Interviewer: The binder covers a largely hydrophobic surface where a helix meets loops and strands. The target is an SRPBCC family protein from Myxococcia, and the binder is a nanobody.

Target: MEITISENFQVSADSIWNLLRDFGGLLKWNSGSIESVTVDGEGLGAVRTIGLPGGAILQEKLEAFDDSGRSFSYSFTGKLLLPFENYLATMTVIPTEEESCKVRWESTFDPGPLSEAQAKETIEGVYRSGLSDLRKAAEG

Starting nanobody: QVQLVESGGGLVQVGGSLRLSCVVSGSVDFILSVGWYRQAPGKRREMVADIRILGGKNYAGSVKGRFTISRDNAKKTSYLQMNNVKPEDTGVYYCRLRSPDDYWGQGTQVTVSS

A model of the two together, with the target as the first chain:
């Protein structure tokens, strides 16, 4: 199945991309529910380990990075917190004007034992919450 | 077998505090959310608070700022800290665990006395 969320921002594409391009710097913008981030490796194949409330761990692997295109992709790795198979997500920053841009957050995956409605609710909730945090970090 | 057991209910004075606990027994492959619902006499069961799989917390408008939900995955326990309770908080409080399936506890009574 596929999920796509897009939101407009009143800051330059470079301002947003400077926050997103640092794979290990997730706490700079997506801090609402995330308690810690560590990264193992650098460049493609790097794994960020995200500490969540209650002791949960999420591990994400960098699968693609396009600095000039302001885009990166990541997968879930390690012991899966979410039961999705073949999860691949992409964040893209698209300039609209000099001081505005669009951020698109999209993914493809097999929902596994979840219904499509359950999977959609879960992933869209994560993306909307993350984009809300990104707005606070970039605009506020 | 997956079972949810609530505890910590009882009588509490208006303005007082109470902490509810929900312990999960059995094995669950993964958890989409854990949360608390309540039902007052003659009313529908309503959401009070939940924690979603990636840590996001949700609260009903009527309890926001007064109640706090938390969980301890090592103890398989979720908590509802109820502060500054009001008469309208009276009801049976149910723990809910969402996996692909729904699991509910049997409930614990909270009574707010004036």
């Amino acid at each position: 199945m596929e999920i796509t969320i897009s939101e407009n921002f009143q800051v330059s594409a470079d301002s947003i991309w400077n926050l997103l391009r640092d794979f290990g710097g997730l706490l700079k913008w997506n801090s609402g529910s995330i308690e810690s981030v560590t990264v193992d490796g650098e460049g493609l194949g790097a794994v960020r380990t995200i500490g969540l409330p209650g002791g949960a761990i999420l591990q994400e692997k960098l699968e693609a990075f396009d600095d000039s295109g302001r885009s990166f992709s990541y997968s879930f790795t390690g012991k899966l917190l979410l039961p999705f198979e073949n999860y691949l997500a992409t964040m893209t920053v698209i300039p609209t004007e000099e001081e505005s841009c669009k951020v698109r957050w999209e993914s493809t995956f097999d929902p596994g034992p979840l219904s499509e409605a359950q999977a959609k609710e879960t992933i869209e909730g994560v993306y909307r919450s993350g984009l809300s945090d990104l707005r606070k970090a970039a605009e506020g | 077998q997956v079972q949810l057991v609530e505890s910590g209910g009882g009588l509490v004075q208006v303005g007082g505090s109470l902490r509810l606990s929900c312990v999960v027994s059995g094995s669950v492959d993964f958890i989409l959310s854990v949360g608390w619902y309540r039902q007052a006499p003659g009313k529908r069961r309503e959401m009070v608070a939940d924690i979603r799989i990636l840590g996001g917390k949700n609260y009903a408008g009527s309890v926001k700022g007064r109640f706090t939900i938390s969980r301890d995955n090592a103890k398989k326990t979720s908590y509802l800290q109820m502060n500054n309770v009001k008469p309208e908080d009276t009801g049976v409080y149910y723990c809910r665990l969402r996996s692909p399936d729904d699991y509910w506890g049997q409930g614990t009574q909270v009574t707010v006395s004036s």

How should we read the results?

Designer: The structures and binding effects may be believable, but all are computed and none is measured. Each round mutates the best design so far, called the parent. Numbering runs sequentially along each chain, without an antibody scheme.

Interviewer: The first round is Pro100→Tyr, in CDR3. What happens?

Designer: Predicted affinity is essentially unchanged, so the parent stays. Proline rests against target Pro113 and makes a backbone hydrogen bond to target Gln118. Tyrosine keeps the first contact and adds target Leu114, but the hydrogen bond goes. Its loss may offset the extra packing, which also extends to CDR2.

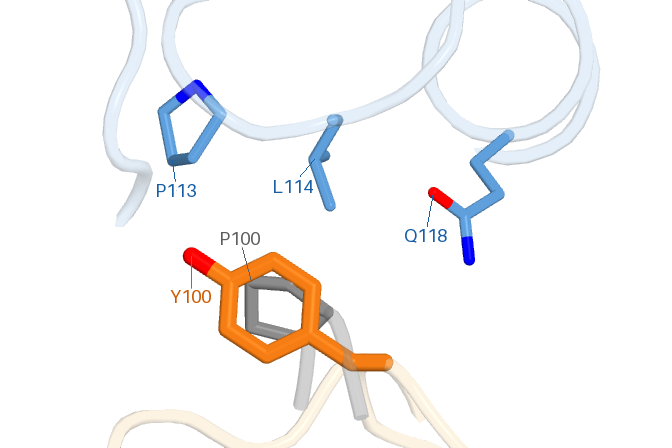
Pro100→Tyr beside target Pro113, Leu114 and Gln118, with the old side chain gray, the new one orange and target residues blue. The close-ups each come from a single predicted structure, whose polar contacts are dashed; a bond that most other predictions lack is treated as absent in the text.

Interviewer: What about Phe30→Trp in CDR1, with Gly55→Tyr in CDR2?

Designer: The pair is predicted to strengthen binding and is carried forward. Phe30 lies against target Pro83, Pro113 and Leu114, whereas the broader tryptophan covers the target's hydrophobic loop of Leu80, Leu81, Leu82 and Pro83. Gly55 hardly meets the target, but tyrosine reaches its helix at Gly125, Val126 and Ser129. Either mutation, or both, could supply the gain.

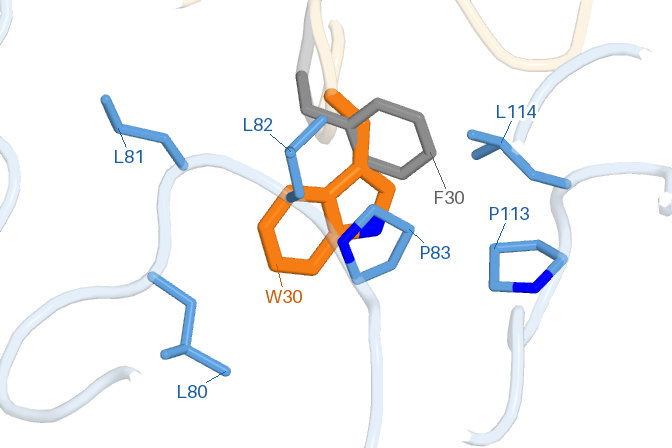
Phe30→Trp with target Leu80 through Pro83, Pro113 and Leu114.

Interviewer: How does Gly56→Gln fare?

Designer: It is superior by the score and becomes the parent. Glycine has no stable contact, and glutamine only grazes target Gly125, Val126 and Ser129, so direct contact explains little. CDR2 may be settling differently: binder Leu54 gains a backbone hydrogen bond to target Ser33 and contact with target Leu81, while binder Tyr55 meets target Pro53. Binder Ile53 and Asn73 give up some contact in exchange.

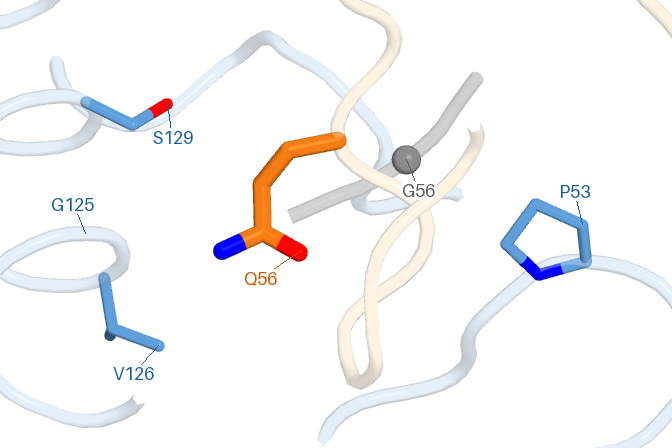
Gly56→Gln with target Pro53, Gly125, Val126 and Ser129.

Interviewer: Next come Trp30→Leu, Tyr55→Phe and Ser99→Leu.

Designer: Predicted affinity is lower, and the parent stands. Leu30 retains only Pro83 of the target's hydrophobic loop, and Leu99 loses serine's backbone hydrogen bond to target Gln118. Phe55 touches target Leu52, Pro53 and Ala56, just as tyrosine now does, so the other mutations seem the likelier causes.

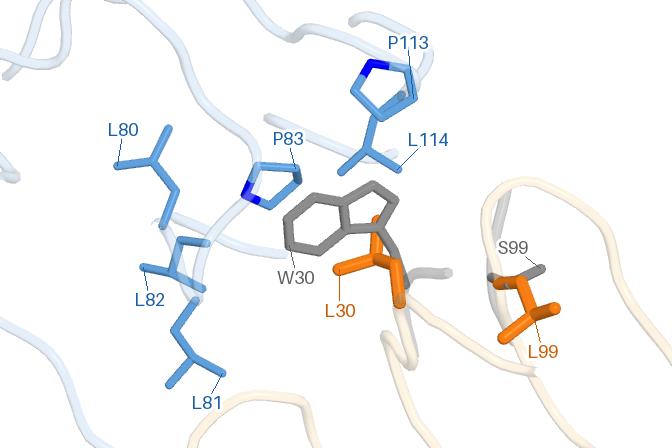
Trp30→Leu and Ser99→Leu with target Leu80 through Pro83, Pro113 and Leu114.

Interviewer: And Ile53→Val with Tyr55→Gly?

Designer: The predicted effect is positive, and both are kept. Isoleucine touches target Leu82; the smaller valine touches target Leu81 too. Restoring glycine gives up the ring's packing, and binder Leu54 loses contacts, but framework Asn73 gains hydrogen bonding to target Gly54, which binder Arg71 now also touches. Less bulk in CDR2 may let the framework approach the target's backbone.

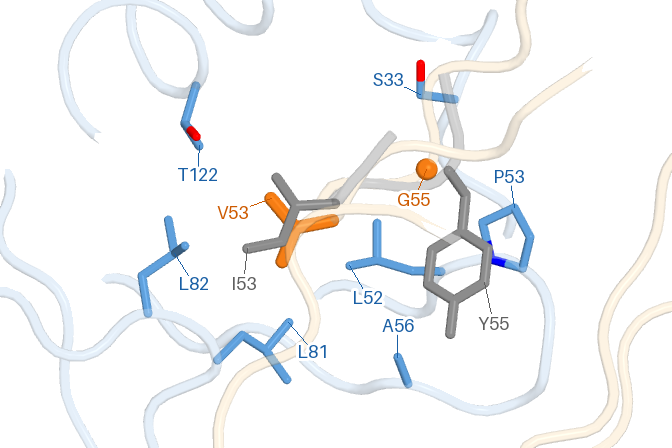
Ile53→Val and Tyr55→Gly with target Leu52, Pro53, Ala56, Leu81 and Leu82.

Interviewer: What do Trp30→Phe, Gln56→Arg and Arg98→Leu do together?

Designer: They are predicted to weaken binding greatly and are dropped. Leucine cannot replace Arg98's salt bridge to target Glu121, and neighbouring binder Ser99 loses its hydrogen bond to target Gln118. Phe30 falls short of target Leu80, while position 56 trades target Val126 for Ser129. Losing polar attachments to the helix looks costly, though this round cannot separate the causes.

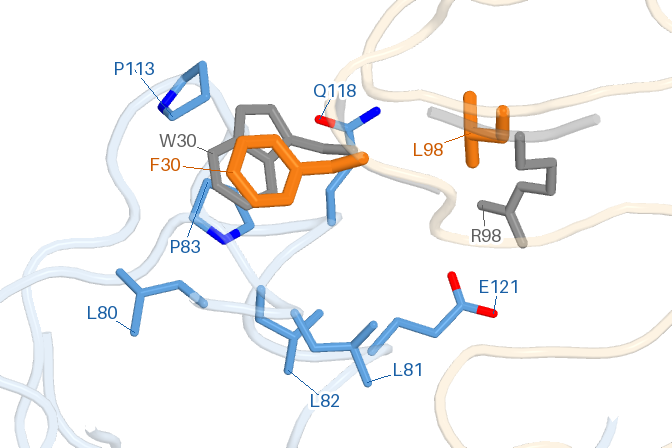
Trp30→Phe and Arg98→Leu with target Leu80 through Pro83, Gln118 and Glu121.

Interviewer: How about Leu32→Ser, Val53→Leu and Gly55→Thr?

Designer: That variant is far inferior by the score, so the parent remains. It has no reliable modelled placement, leaving no new contacts to interpret. In the parent, Leu32 sits against target Leu114 and Gln118, and Val53 against target Leu81 and Leu82. Making the former small and polar while enlarging CDR2 could spoil the fit.

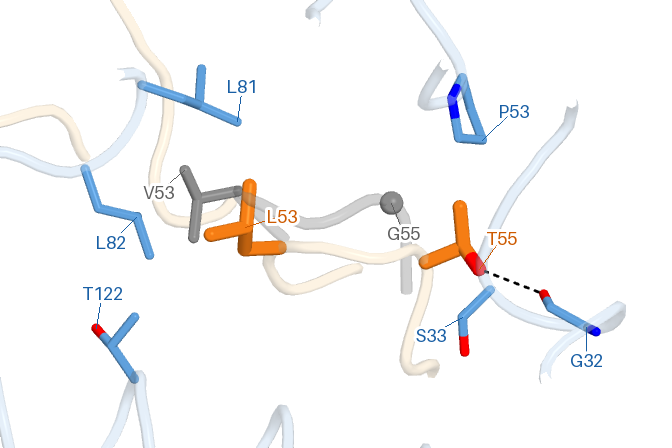
Val53→Leu and Gly55→Thr with target Ser33, Pro53, Leu81 and Leu82.

Interviewer: The next round combines Val53→Met, Gly55→His and Lys57→Trp.

Designer: Predicted affinity is much lower, and none is retained. Met53 exchanges target Leu81 for Thr122. His55 adds hydrogen bonds to target Ser33 and Pro53, and Trp57 touches both, where lysine touches only the proline. Binder Arg71 leaves target Gly54. These contacts do not explain so large a drop, although crowding is possible.

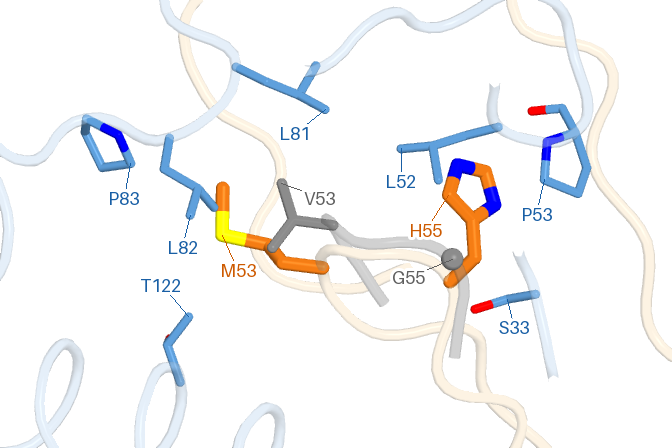
Val53→Met and Gly55→His with target Ser33, Pro53, Leu81, Leu82 and Thr122.

Interviewer: What does Leu54→Trp do alone?

Designer: Its predicted effect is negative, so leucine stays. Leucine contacts target Leu58 and Val126. Tryptophan keeps those and adds target Phe76, Leu82, Phe84, Thr122 and Ile123. The mostly nonpolar surroundings suit either residue chemically, so perhaps the rigid ring fits only with strain. Touching more of the target need not mean fitting it better.

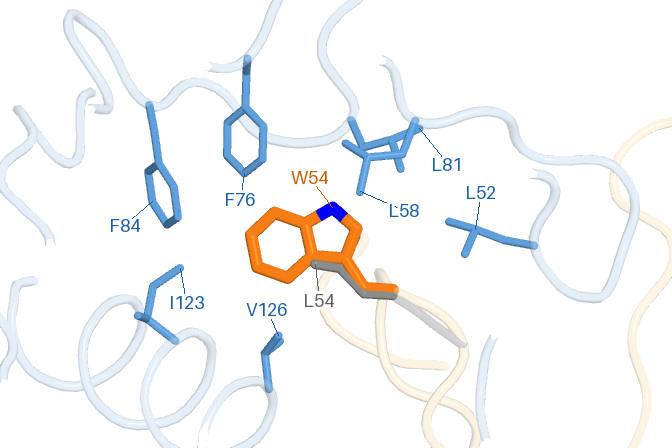
Leu54→Trp among target Leu58, Phe76, Phe84, Ile123 and Val126.

Interviewer: And Arg52→Lys?

Designer: Predicted affinity is higher, making this the new parent. Both side chains are positive, and both merely brush target Glu121. The visible difference is at binder Leu54, which gains packing against target Leu81 and Leu82. The slimmer lysine may help indirectly, by letting CDR2 settle against that loop.

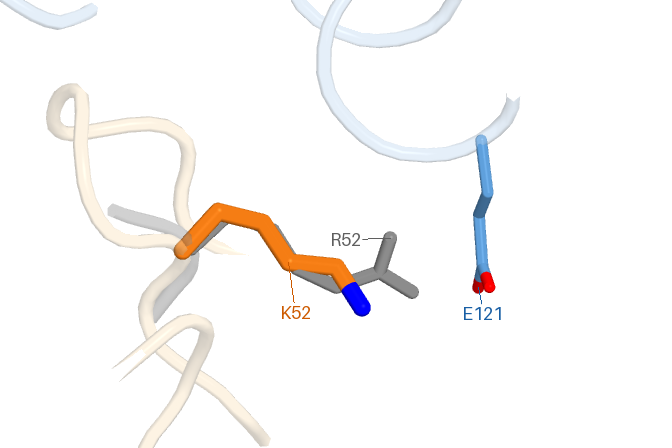
Arg52→Lys near target Glu121.

Interviewer: What happens with Trp30→Phe and Gln56→Arg on this parent?

Designer: The pair is inferior by the score and is set aside. Phe30 touches the same loop residues as tryptophan, though with a smaller ring. Arg56 leaves target Val126 for target Gly32 and a salt bridge with target Asp133, while binder Leu54 and Lys57 lose packing. The drop is smaller than when Arg98→Leu accompanies this pair, suggesting that Arg98 matters, although the parents differ at position 52.

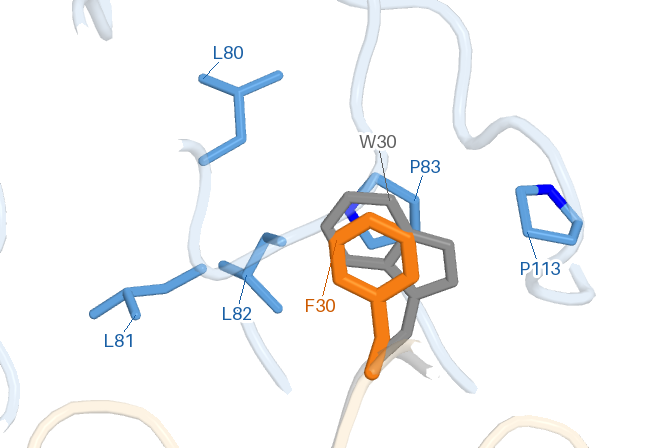
Trp30→Phe with target Leu80 through Pro83 and Pro113.

Interviewer: Now take Trp30→Asn, Leu32→Met and Pro100→Met.

Designer: The predicted effect is strongly negative, and the parent is unchanged. Small, polar Asn30 keeps target Pro83 but abandons the loop's leucines. Met32 retains target Leu114 and swaps target Gln118 for Leu82 and Thr122. Met100 touches target Pro113 but lacks proline's backbone hydrogen bond to target Gln118. Uncovering the hydrophobic loop plausibly contributes.

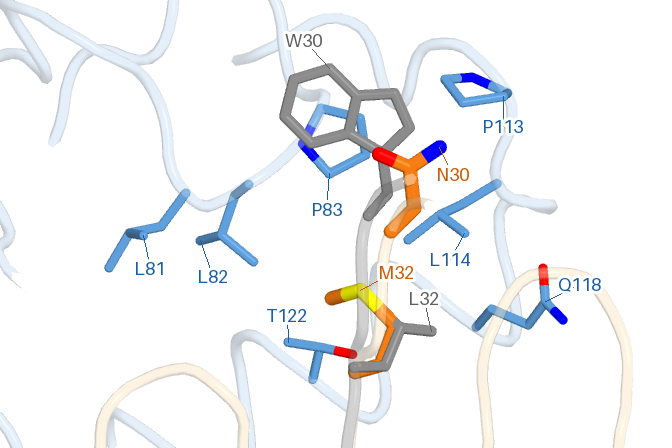
Trp30→Asn and Leu32→Met with target Leu81, Leu82, Pro83, Leu114, Gln118 and Thr122.

Interviewer: What of Leu32→Phe, Val53→Ala and Ser99→Asp?

Designer: They are predicted to weaken binding sharply and are discarded. No trustworthy arrangement of the complex emerges, so any explanation is tentative. Phenylalanine may crowd leucine's place by target Leu114, alanine offers less surface to target Leu82, and aspartate brings negative charge toward the helix bearing target Glu121.

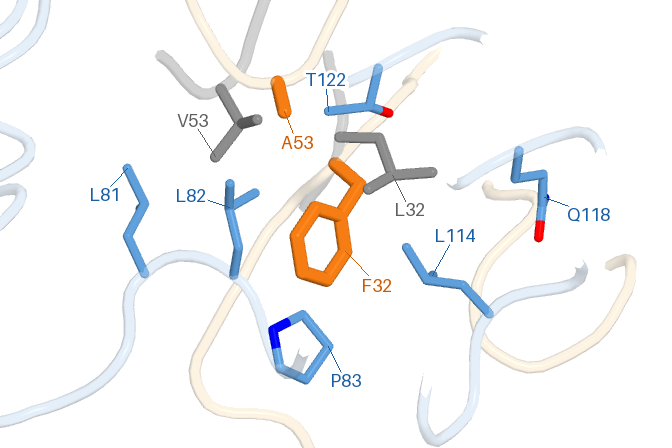
Leu32→Phe and Val53→Ala with target Leu81, Leu82, Leu114 and Gln118.

Interviewer: How do Val34→Met, Ser99→Thr and Pro100→Ile fare?

Designer: This combination is superior by the score, and all three enter the parent. Positions 99 and 100 keep their backbone hydrogen bonds to target Gln118, and isoleucine adds nonpolar contact with target Pro113. Neither residue at 34 steadily touches the target. Elsewhere, binder Ile51 and Arg71 engage target Pro53, while some contacts with target Gly54 go. Adding packing while preserving the CDR3 hydrogen bonds may help, but no single mutation can take the credit.

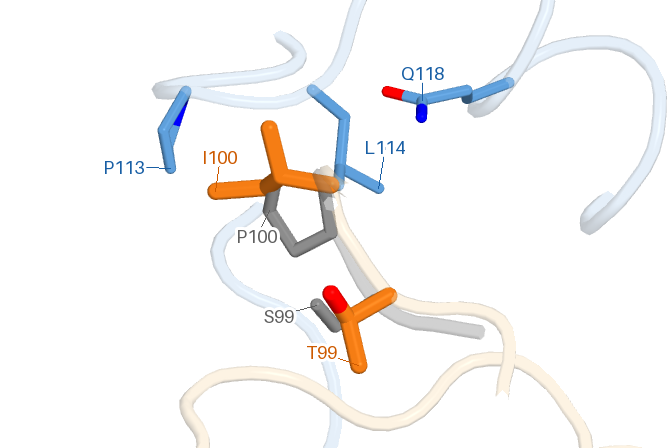
Pro100→Ile and Ser99→Thr with target Pro113, Leu114 and Gln118.

Interviewer: And Val53→Gly with Ile100→Gly?

Designer: Predicted affinity is far lower, so neither is kept. Gly53 loses valine's packing against target Leu82. Gly100 preserves the backbone hydrogen bond but loses target Pro113, and binder Trp30 slips from target Leu80 and Leu81 toward that proline. The glycines remove hydrophobic surface and probably loosen both binder loops.

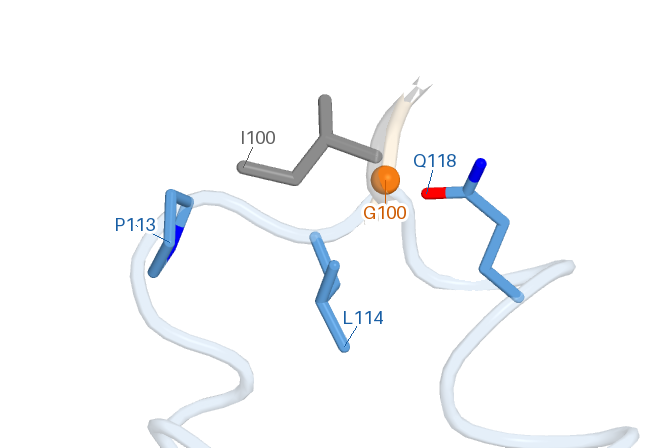
Ile100→Gly with target Pro113, Leu114 and Gln118.

Interviewer: What follows from Ile51→Phe, Val53→Met and Thr99→Leu?

Designer: The result is greatly inferior by the score, and the parent holds. The original residues contact target Pro53, Leu82 and Gln118, respectively, but the variant's placement is too uncertain for comparison. Every replacement is larger, so crowding is a reasonable guess.

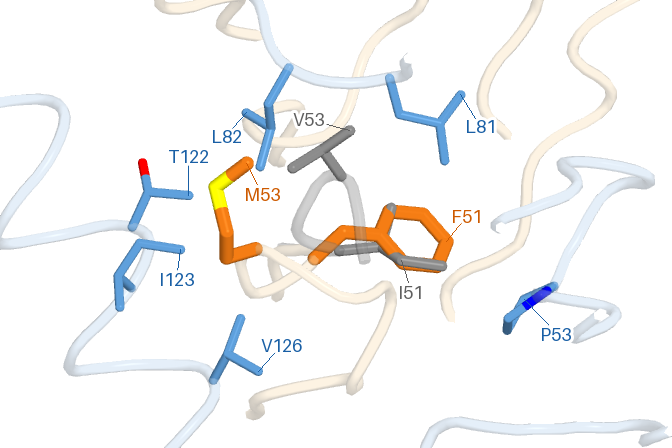
Val53→Met and Ile51→Phe, laid onto the parent's pose, with target Pro53, Leu81, Leu82 and Thr122.

Interviewer: How about Ile51→Trp and Gln56→Glu?

Designer: The predicted effect is large and negative, and both are rejected. Trp51 still touches target Pro53, but binder Lys57 and Arg71 lose their hold on it, perhaps displaced by the ring. Glu56 moves from target Val126 to Gly125 and Ser129, placing negative charge by a helix that already carries some. A new salt bridge from binder Lys52 to target Glu121 apparently fails to compensate.

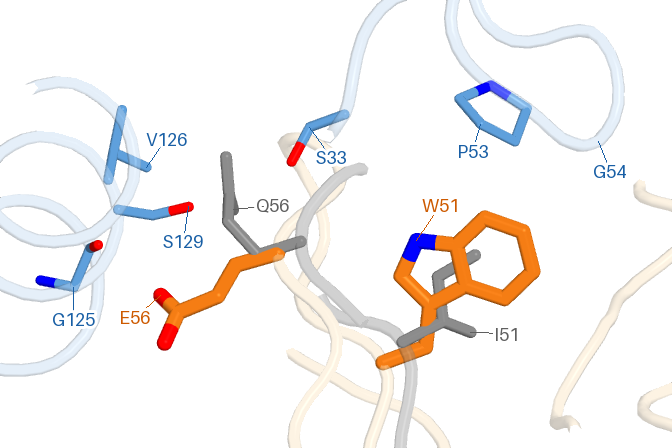
Gln56→Glu and Ile51→Trp with target Pro53, Gly125, Val126 and Ser129.

Interviewer: Which design is best overall?

Designer: The parent carrying Phe30→Trp, Val34→Met, Arg52→Lys, Ile53→Val, Gly56→Gln, Ser99→Thr and Pro100→Ile, with position 55 back at glycine. It is far superior to the start by the score, and its interface is predicted with confidence.

Its sequence: QVQLVESGGGLVQVGGSLRLSCVVSGSVDWILSMGWYRQAPGKRREMVADIKVLGQKNYAGSVKGRFTISRDNAKKTSYLQMNNVKPEDTGVYYCRLRTIDDYWGQGTQVTVSS

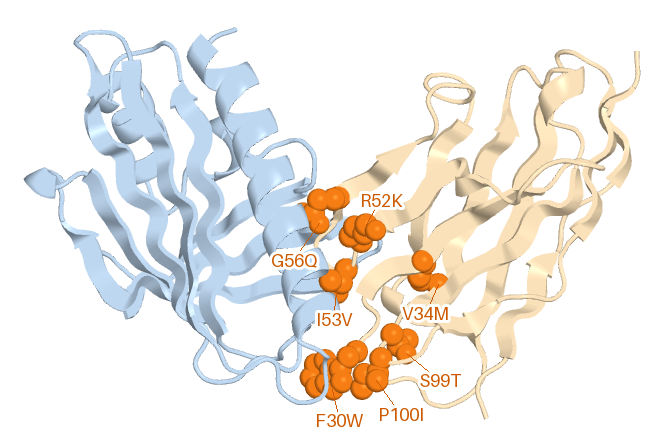
The whole final complex, with the target pale blue, the binder pale orange and side chains that differ from the start as orange spheres.

Interviewer: What does this target want from a binder?

Designer: The predictions favor hydrophobic side chains of well-matched size. A broad tryptophan at binder position 30 covers target Leu80 through Pro83, compact Val53 meets target Leu82, and Leu54 spans that loop and target Leu58 and Val126. Aliphatic binder residues Leu32, Ile100 and Ile51 cover target Leu114, Pro113 and Pro53, respectively.

Around these, they favor polar attachments: binder Arg98 paired with target Glu121, backbone hydrogen bonds from binder 99 and 100 to target Gln118, and framework Arg71 and Asn73 bonded to the backbone of target Pro53 and Gly54. In CDR2 they prefer lysine at 52 and neutral glutamine at 56, with glycine sufficient at 55.

They disfavor tryptophan at binder 54. With less certainty, since those mutations come in groups, they also argue against shrinking 30, removing the charge at 98, charging 56, placing aromatics at 51, or making 53 much smaller or longer than valine.